# Mutating a minibinder against a Bacillaceae acyl-CoA thioesterase

The target was an acyl-CoA thioesterase from Bacillaceae: MGKSSIRGNEYQTKVNFGDCDPAGIVFYPNFYRWMDQSTHHYFTALGHPTSHLVMKEKIGMPIVEAKCQFHSPLLFDDIVTIHSTIIEMKNKVFTINHDFYKDGKKVAGGYEVRVWCDMSSENMKAVTIPNDIRNAINHTESLV

The starting minibinder was the first parent sequence: EIRFEFDFDADDGDLPPEDADDAFEYLVQYPPPPFPFGPNYIGKELLVRFSFDEEDGLLRKRRLVITIRDV

Modelled complex:
């Protein structure tokens, strides 16, 4: 009996003064910036850095949809750990989930839906996610 | 639920930014009320969605939709 598992990735960042609004908590759009950064770190951990995808292969991953639920505030100097894993793979589209932690407690959670795009011309074209990318994301263990 | 919609019009020569990979930039440009400052977003869910027109396999970003609701 075979068993598939998808690797997660952790990305850690510290809340800077400039990430906060005048009320002293993180300005909410920064969660989306951190989700984007965590997605980049995820692909680096796979061995397929987004810098190589963009600069050498002319592949982009534009966002179709991003959602975040905000449970607790983050403050200046807080350490934030983001757990990211791909939760859905379609032919040209994938969904990556991000859970935000402070001191082991989930403070926010969300996802990004992104399209695999050829950016080699003036206009974007959605293209099939290559098999080497799919195989890197899908780690398979066989059990009997 | 609160919904905001913003249309991009490529024919004006005011094209959407190619950095659509980062919702942050759009959220700082189009902050929906009542979220200007402070803890008002705690207990909320915020969805950012881009819709695209597709023609001959080419994608053009046409609309930004922001939806806010209690969770």
């Amino acid at each position: 009996m075979g068993k598939s598992s998808i690797r997660g990735n952790e990305y850690q960042t510290k809340v800077n003064f400039g990430d906060c609004d005048p009320a002293g908590i993180v300005f909410y759009p920064n969660f989306y910036r951190w989700m984007d950064q965590s997605t980049h770190h995820y692909f680096t951990a796979l061995g397929h850095p987004t810098s190589h995808l963009v600069m050498k292969e002319k592949i982009g991953m534009p966002i179709v949809e991003a959602k975040c639920q905000f449970h607790s505030p983050l403050l200046f100097d807080d350490i934030v750990t983001i757990h990211s894993t791909i939760i859905e793979m379609k032919n040209k589209v994938f969904t990556i989930n991000h859970d935000f932690y402070k001191d082991g407690k989930k403070v926010a959670g969300g996802y990004e839906v992104r399209v695999w795009c050829d950016m080699s011309s003036e206009n974007m074209k959605a293209v099939t996610i290559p098999n080497d990318i799919r195989n890197a994301i899908n780690h398979t263990e066989s059990l009997v | 639920e609160i919904r905001f919609e913003f249309d991009f019009d490529a024919d004006d020569g005011d094209l959407p930014p190619e950095d659509a990979d980062d919702a942050f930039e759009y959220l700082v440009q189009y902050p929906p009320p009542p979220f200007p400052f402070g803890p008002n977003y705690i207990g909320k869910e915020l969805l950012v969605r881009f819709s695209f027109d597709e023609e001959d396999g080419l994608l053009r970003k046409r609309r930004l939709v922001i939806t806010i609701r209690d969770v």

All structures and binding effects here are computed estimates that only experiments could confirm.

1. E25Y changed a position in the binder's first helix that had no steady target contact. The mutation was predicted to improve binding and was kept. Y25 formed no steady contact either, so the contacts did not explain the gain.

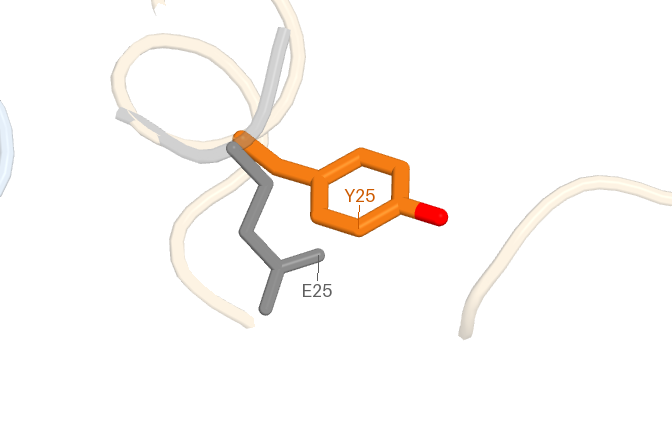
E25Y with no target residue near enough to draw; close-ups show old side chains in gray, new ones in orange and target residues in blue. Dashes in these pictures mark polar contacts in a single prediction; some don't hold up in repeat predictions, and the text doesn't count them.

2. L27N replaced a helix leucine that rested against target Y28, P29 and Y32. The predicted binding outlook was strongly negative, and the variant was dropped. N27 held no steady contact, the binder shifted, and its A23 and F24 lost contacts too. A polar amide probably suited this patch of rings poorly.

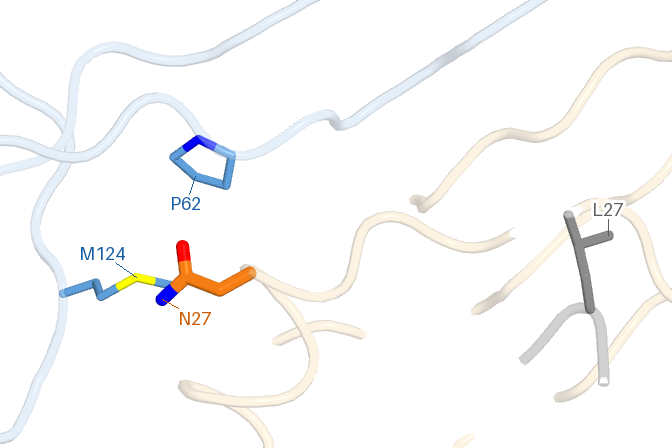
L27N near target P62 and M124, with the old binder overlaid on the new pose.

3. Y41H altered a binder loop residue that touched target I25, Y28, F31 and F70 and hydrogen-bonded to the backbone of target V26. The modelled interaction roughly matched that of the parent sequence, which stayed. H41 retained only target Y28 and F70, but new contacts from binder P39 and I42 may have compensated.

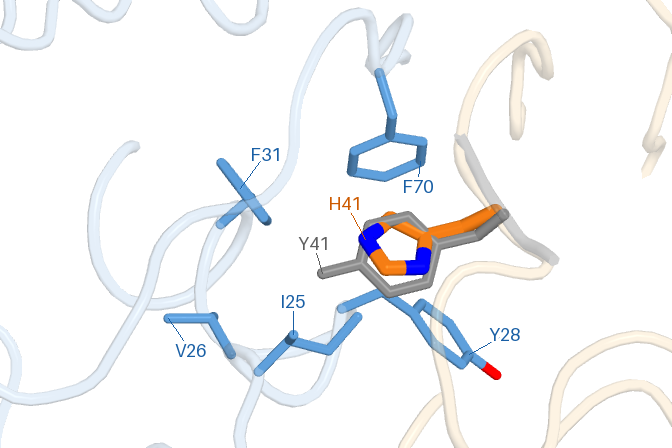
Y41H with target I25, V26, Y28, F31 and F70.

4. F24L/G57S changed a helix phenylalanine lying across target P29, N30, Y32 and R33, and a loop glycine with a backbone hydrogen bond to target A126. The variant was predicted to engage the target less strongly than the parent sequence and was discarded. L24 reached only target Y32, and S57 lost the bond. Either the smaller surface or a stiffer loop could have been responsible.

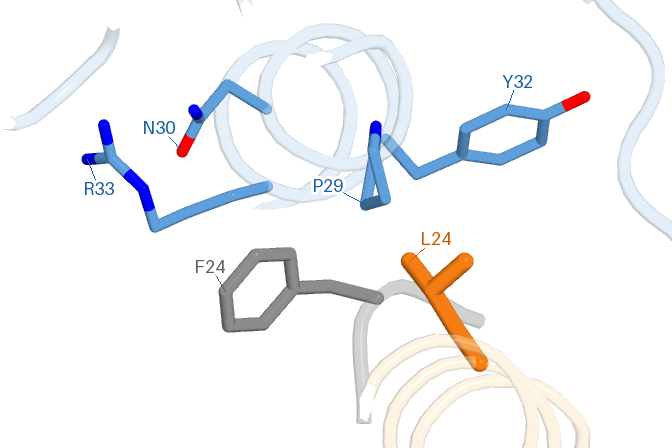
F24L with target P29, N30, Y32 and R33.

5. L46I/V71I changed a leucine in the binder's second strand that touched target Y28 and Y32, and the terminal valine beside target Q69. The prediction was a gain in affinity, and both mutations were kept. I46 traded side-chain contact with target Y32 for F70 while preserving its backbone hydrogen bonds, and I71 stayed against target Q69. Isoleucine's preference for strands may have helped, though neither mutation was tested alone.

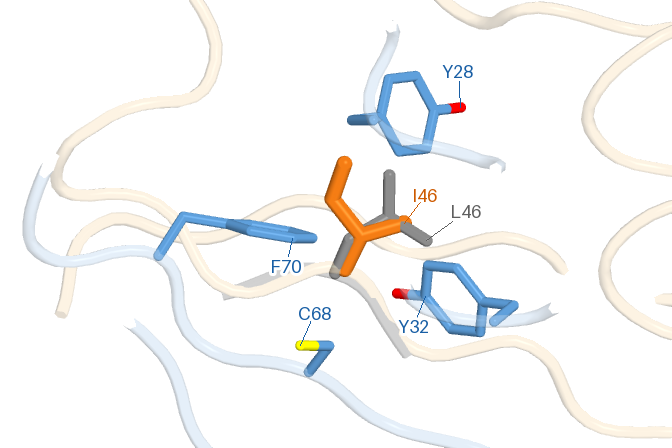
L46I with target Y28, Y32, C68 and F70.

6. P32T replaced a binder loop proline that only grazed target Y28. It had essentially no predicted effect on binding and was not kept. T32 was just as peripheral, which probably explained the tolerance.

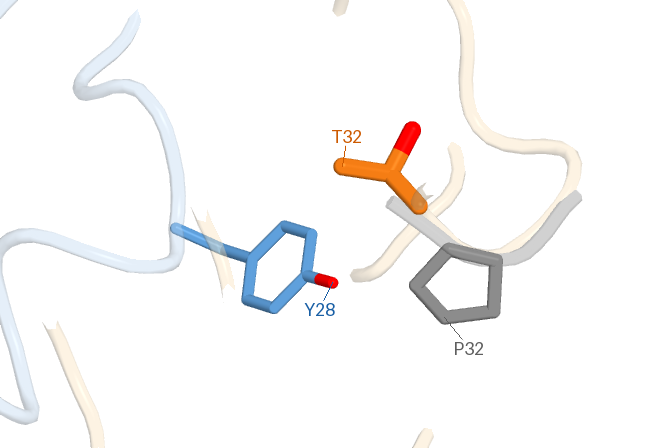
P32T beside target Y28.

7. D19N/F52W/L58F/L59V changed a loop aspartate that brushed target V54 and three strand residues: F52 against target V64 and M124, L58 against target N123, and L59 against target M124 and A126. The predicted outlook was negative, so the parent sequence stayed. W52 and F58 kept their partners, while N19 and V59 had no steady ones. Losing both the packing of L59 and its backbone hydrogen bond to target M124 was a plausible, unisolated cause.

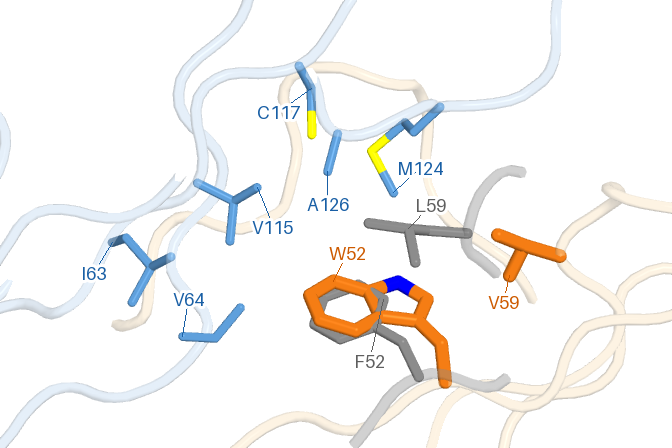
F52W and L59V with target I63, V64, V115, C117, M124 and A126.

8. Q29T/L47T/F50I/F52L changed a helix residue without steady contacts and three second-strand residues: L47 on target E65 and K67, F50 on target I63, and F52 on target V64 and M124. The modelled interaction was stronger than that of the parent sequence, and all four were carried forward. T47 kept its partners, I50 and L52 both lay against target V64, and binder Y26 picked up target I63; T29 still had no steady contact. Threonine may have suited its charged neighbors better than leucine, but the credit could not be divided.

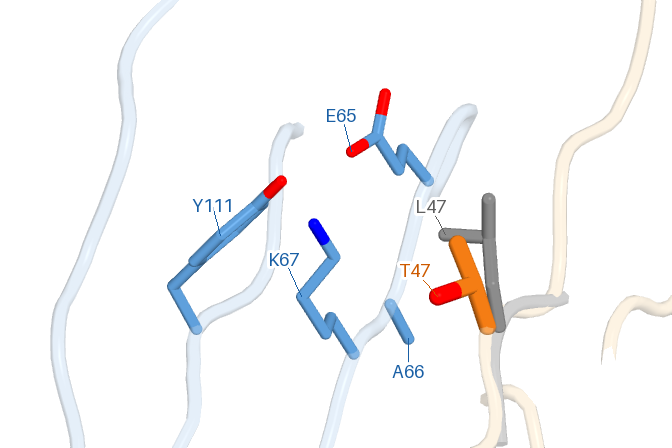
L47T with target E65, A66, K67 and Y111.

9. P32T/V48A paired the earlier loop mutation near target Y28 with a change to a strand valine whose backbone bonded to target A66. The variant was predicted to engage the target far less strongly and was dropped. A48 kept the bond, yet binder D22, A23 and F24 lost contacts. Since P32T alone had been neutral, V48A was the likelier cause, perhaps because valine supported the strand and the neighboring helix.

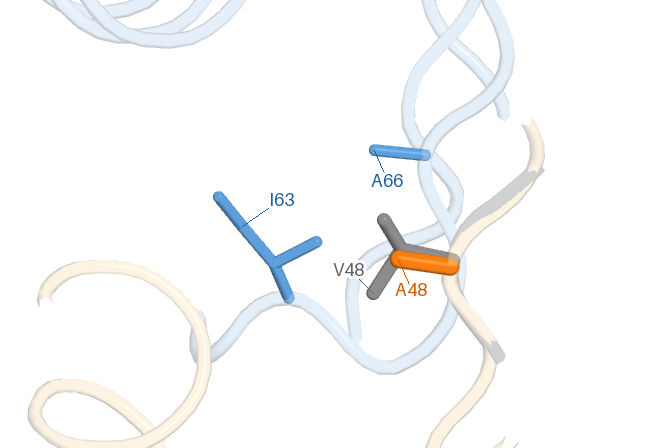
V48A with target I63 and A66.

10. V28L/L52F enlarged a helix valine touching target F27 and P29 and restored the phenylalanine beside target V64. Predicted affinity was about unchanged, and the parent sequence stayed. L28 kept both partners and F52 regained target M124, but binder I50 lost its packing against target V64, so the changes may have cancelled.

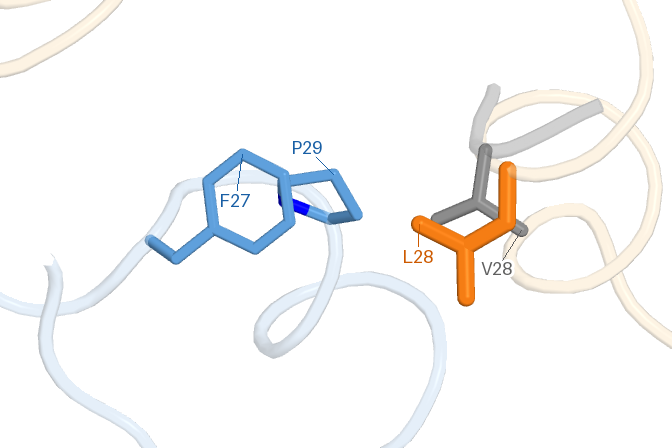
V28L with target F27 and P29.

11. G43A/I71K changed a strand glycine whose backbone bonded to target F70, and the terminal isoleucine beside target Q69. The pair was predicted to impair binding severely and was rejected. The binder could not be placed reliably, so no contacts could be read. An added methyl might have crowded the strand pairing, or the lysine might have been repelled by target K67.

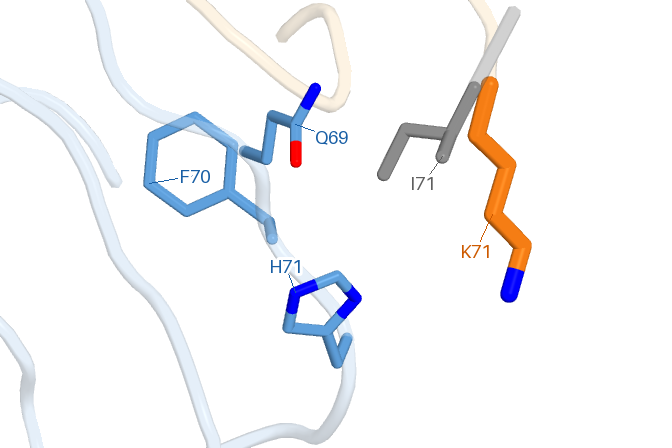
I71K with target Q69, F70 and H71, the variant overlaid on the earlier pose.

12. E18P/F24I changed a loop glutamate that skimmed target P62 and M119, and the helix phenylalanine on target P29, N30 and R33. The predicted outlook was strongly negative, and neither was kept. P18 had no steady contact, I24 lost target N30, and binder Y26 left target I63. Either mutation could have unsettled the helix.

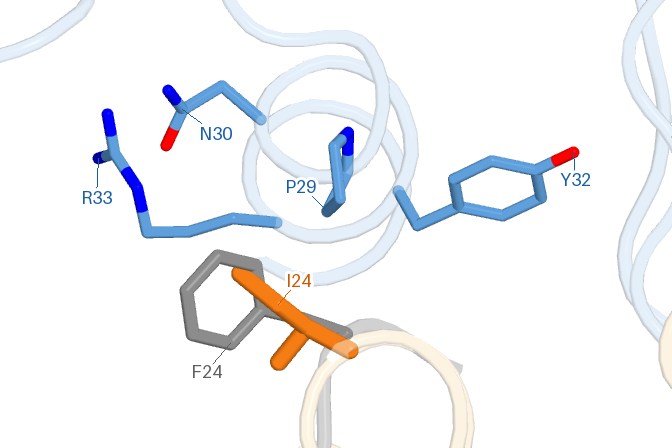
F24I with target P29, N30, Y32 and R33.

13. A23M/Y26W/L27V/P39L changed three helix residues, A23 on target Y32, Y26 on target I63 and L27 on target Y28, P29 and Y32, plus a loop proline grazing target I25. The modelled interaction was far weaker than that of the parent sequence, which stayed. The binder shifted, M23 met target P62 and M124, and the other three had no steady contacts. The reshaped helix face probably no longer fitted.

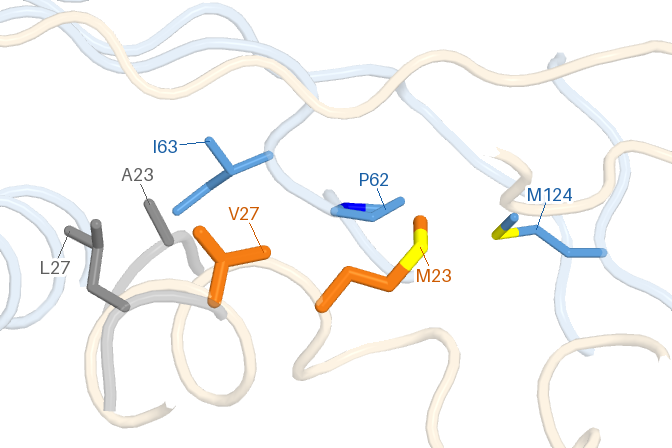
A23M and L27V with target P62, I63 and M124, the old binder overlaid on the new pose.

14. V28L/L58N changed the valine on target F27 and P29 and a third-strand leucine on target N123 and K125. The variant was predicted to engage the target much less strongly and was discarded. L28 only grazed target F27, and N58 lost target K125. Leucine at 58 may have covered that lysine's hydrocarbon stem, although V28L, previously tolerated alongside L52F, could also have contributed.

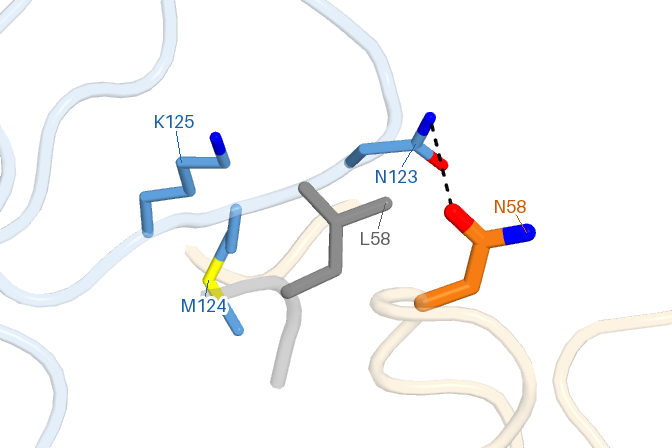
L58N with target N123, M124 and K125.

15. D21A removed a binder loop charge that lay loosely near target D36, P62, I63 and R114. The prediction was a loss in affinity, and the aspartate stayed. A21 settled against target Y32 and R33, while binder A23 lost target Y32. The aspartate may have positioned the start of the helix, perhaps through attraction to target R114.

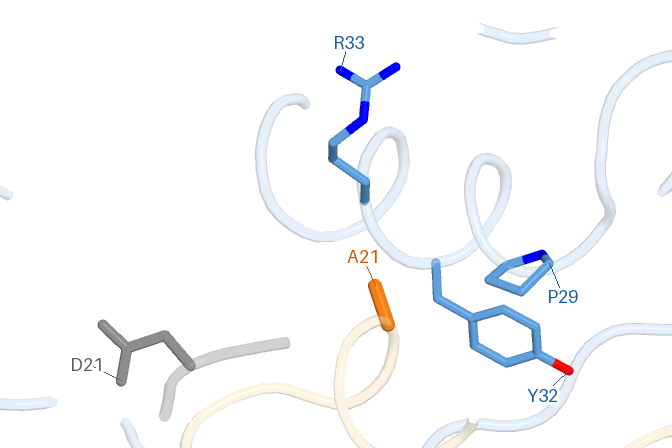
D21A with target P29, Y32 and R33, the old binder overlaid on the new pose.

16. L27I/F37L/E45D/G57A changed the leucine on target Y28, P29 and Y32, a loop phenylalanine on target D21 and P22, a strand glutamate bonded to target K67 and Q69, and a glycine skimming target M124 to A126. Together they were predicted to impair binding severely and were dropped. D45 kept its salt bridge and hydrogen bond, but the binder shifted and the other three had no steady contacts. Lost hydrophobic packing seemed the likelier cause.

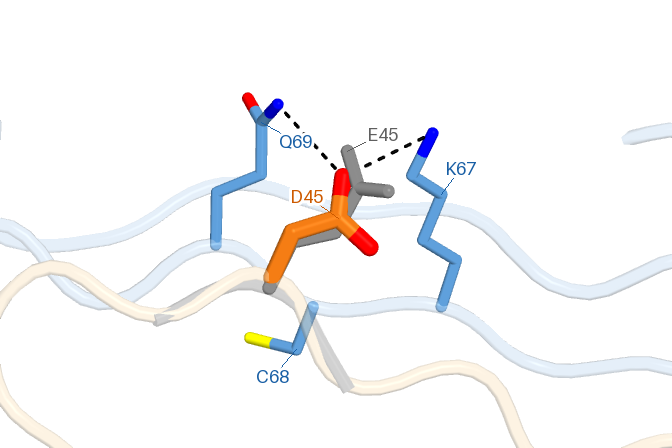
E45D with target K67, C68 and Q69.

17. F24I, now alone, replaced the ring on target P29, N30 and R33. The predicted outlook was strongly negative, and the parent sequence stayed. I24 again lost target N30, and binder Y26 left target I63, so this mutation could account for variant 12 without E18P. With F24L also in a weaker variant, the site appeared to favor a broad, flat ring.

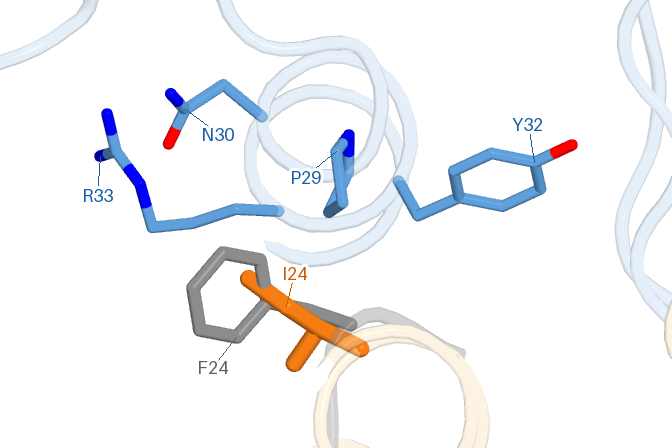
F24I with target P29, N30, Y32 and R33.

18. K44Y/I50T changed two strand residues with backbone bonds to target F70 and V64, respectively; I50 also leaned on target V64. The modelled interaction was far weaker, and the variant was rejected. No reliable placement emerged. A bulky tyrosine or a polar threonine might have disrupted either end of the strand pairing.

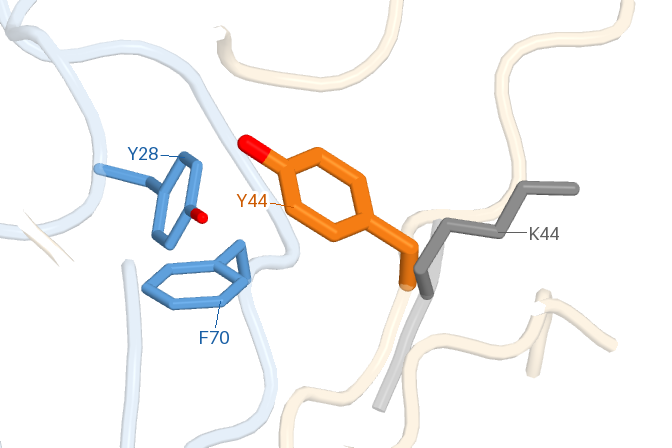
K44Y with target Y28 and F70.

The best design was variant 8, carrying E25Y/Q29T/L46I/L47T/F50I/F52L/V71I. It was predicted to bind far better than the start, with a confidently modelled interface: EIRFEFDFDADDGDLPPEDADDAFYYLVTYPPPPFPFGPNYIGKEITVRISLDEEDGLLRKRRLVITIRDI

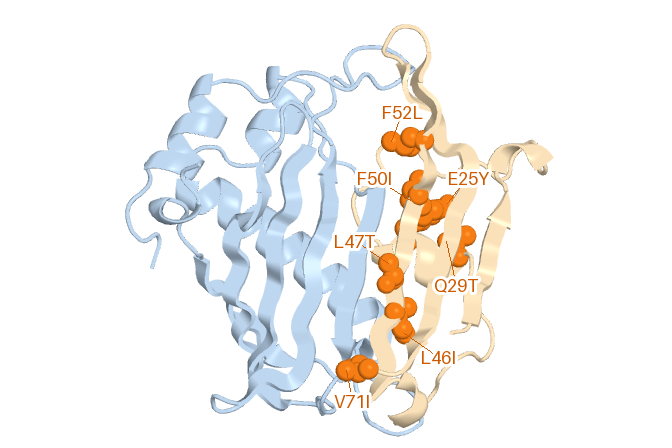
The final complex, with the target pale blue, the binder pale orange and side chains that differ from the start as orange spheres.

The predictions favored a binder strand, residues 43 to 50, paired by backbone hydrogen bonds with target V64 to F70. The best version had G43, β-branched residues at 46, 47, 48 and 50, and salt bridges from E45 and R49 to target K67 and E65. They also favored a hydrophobic helix face over target Y28 to R33, with an aromatic ring at binder 24 and leucine at 27; every variant replacing either scored worse. Binder L58 and L59 covered target N123 to A126, while position 41 accepted tyrosine or histidine against target Y28 and F70.

The predictions argued against a polar residue at binder 27, isoleucine at 24 and alanine in place of D21. Less certainly, because the mutations came in groups, they disfavored shrinking binder V48, replacing L58 or L59, and enlarging G43 or G57.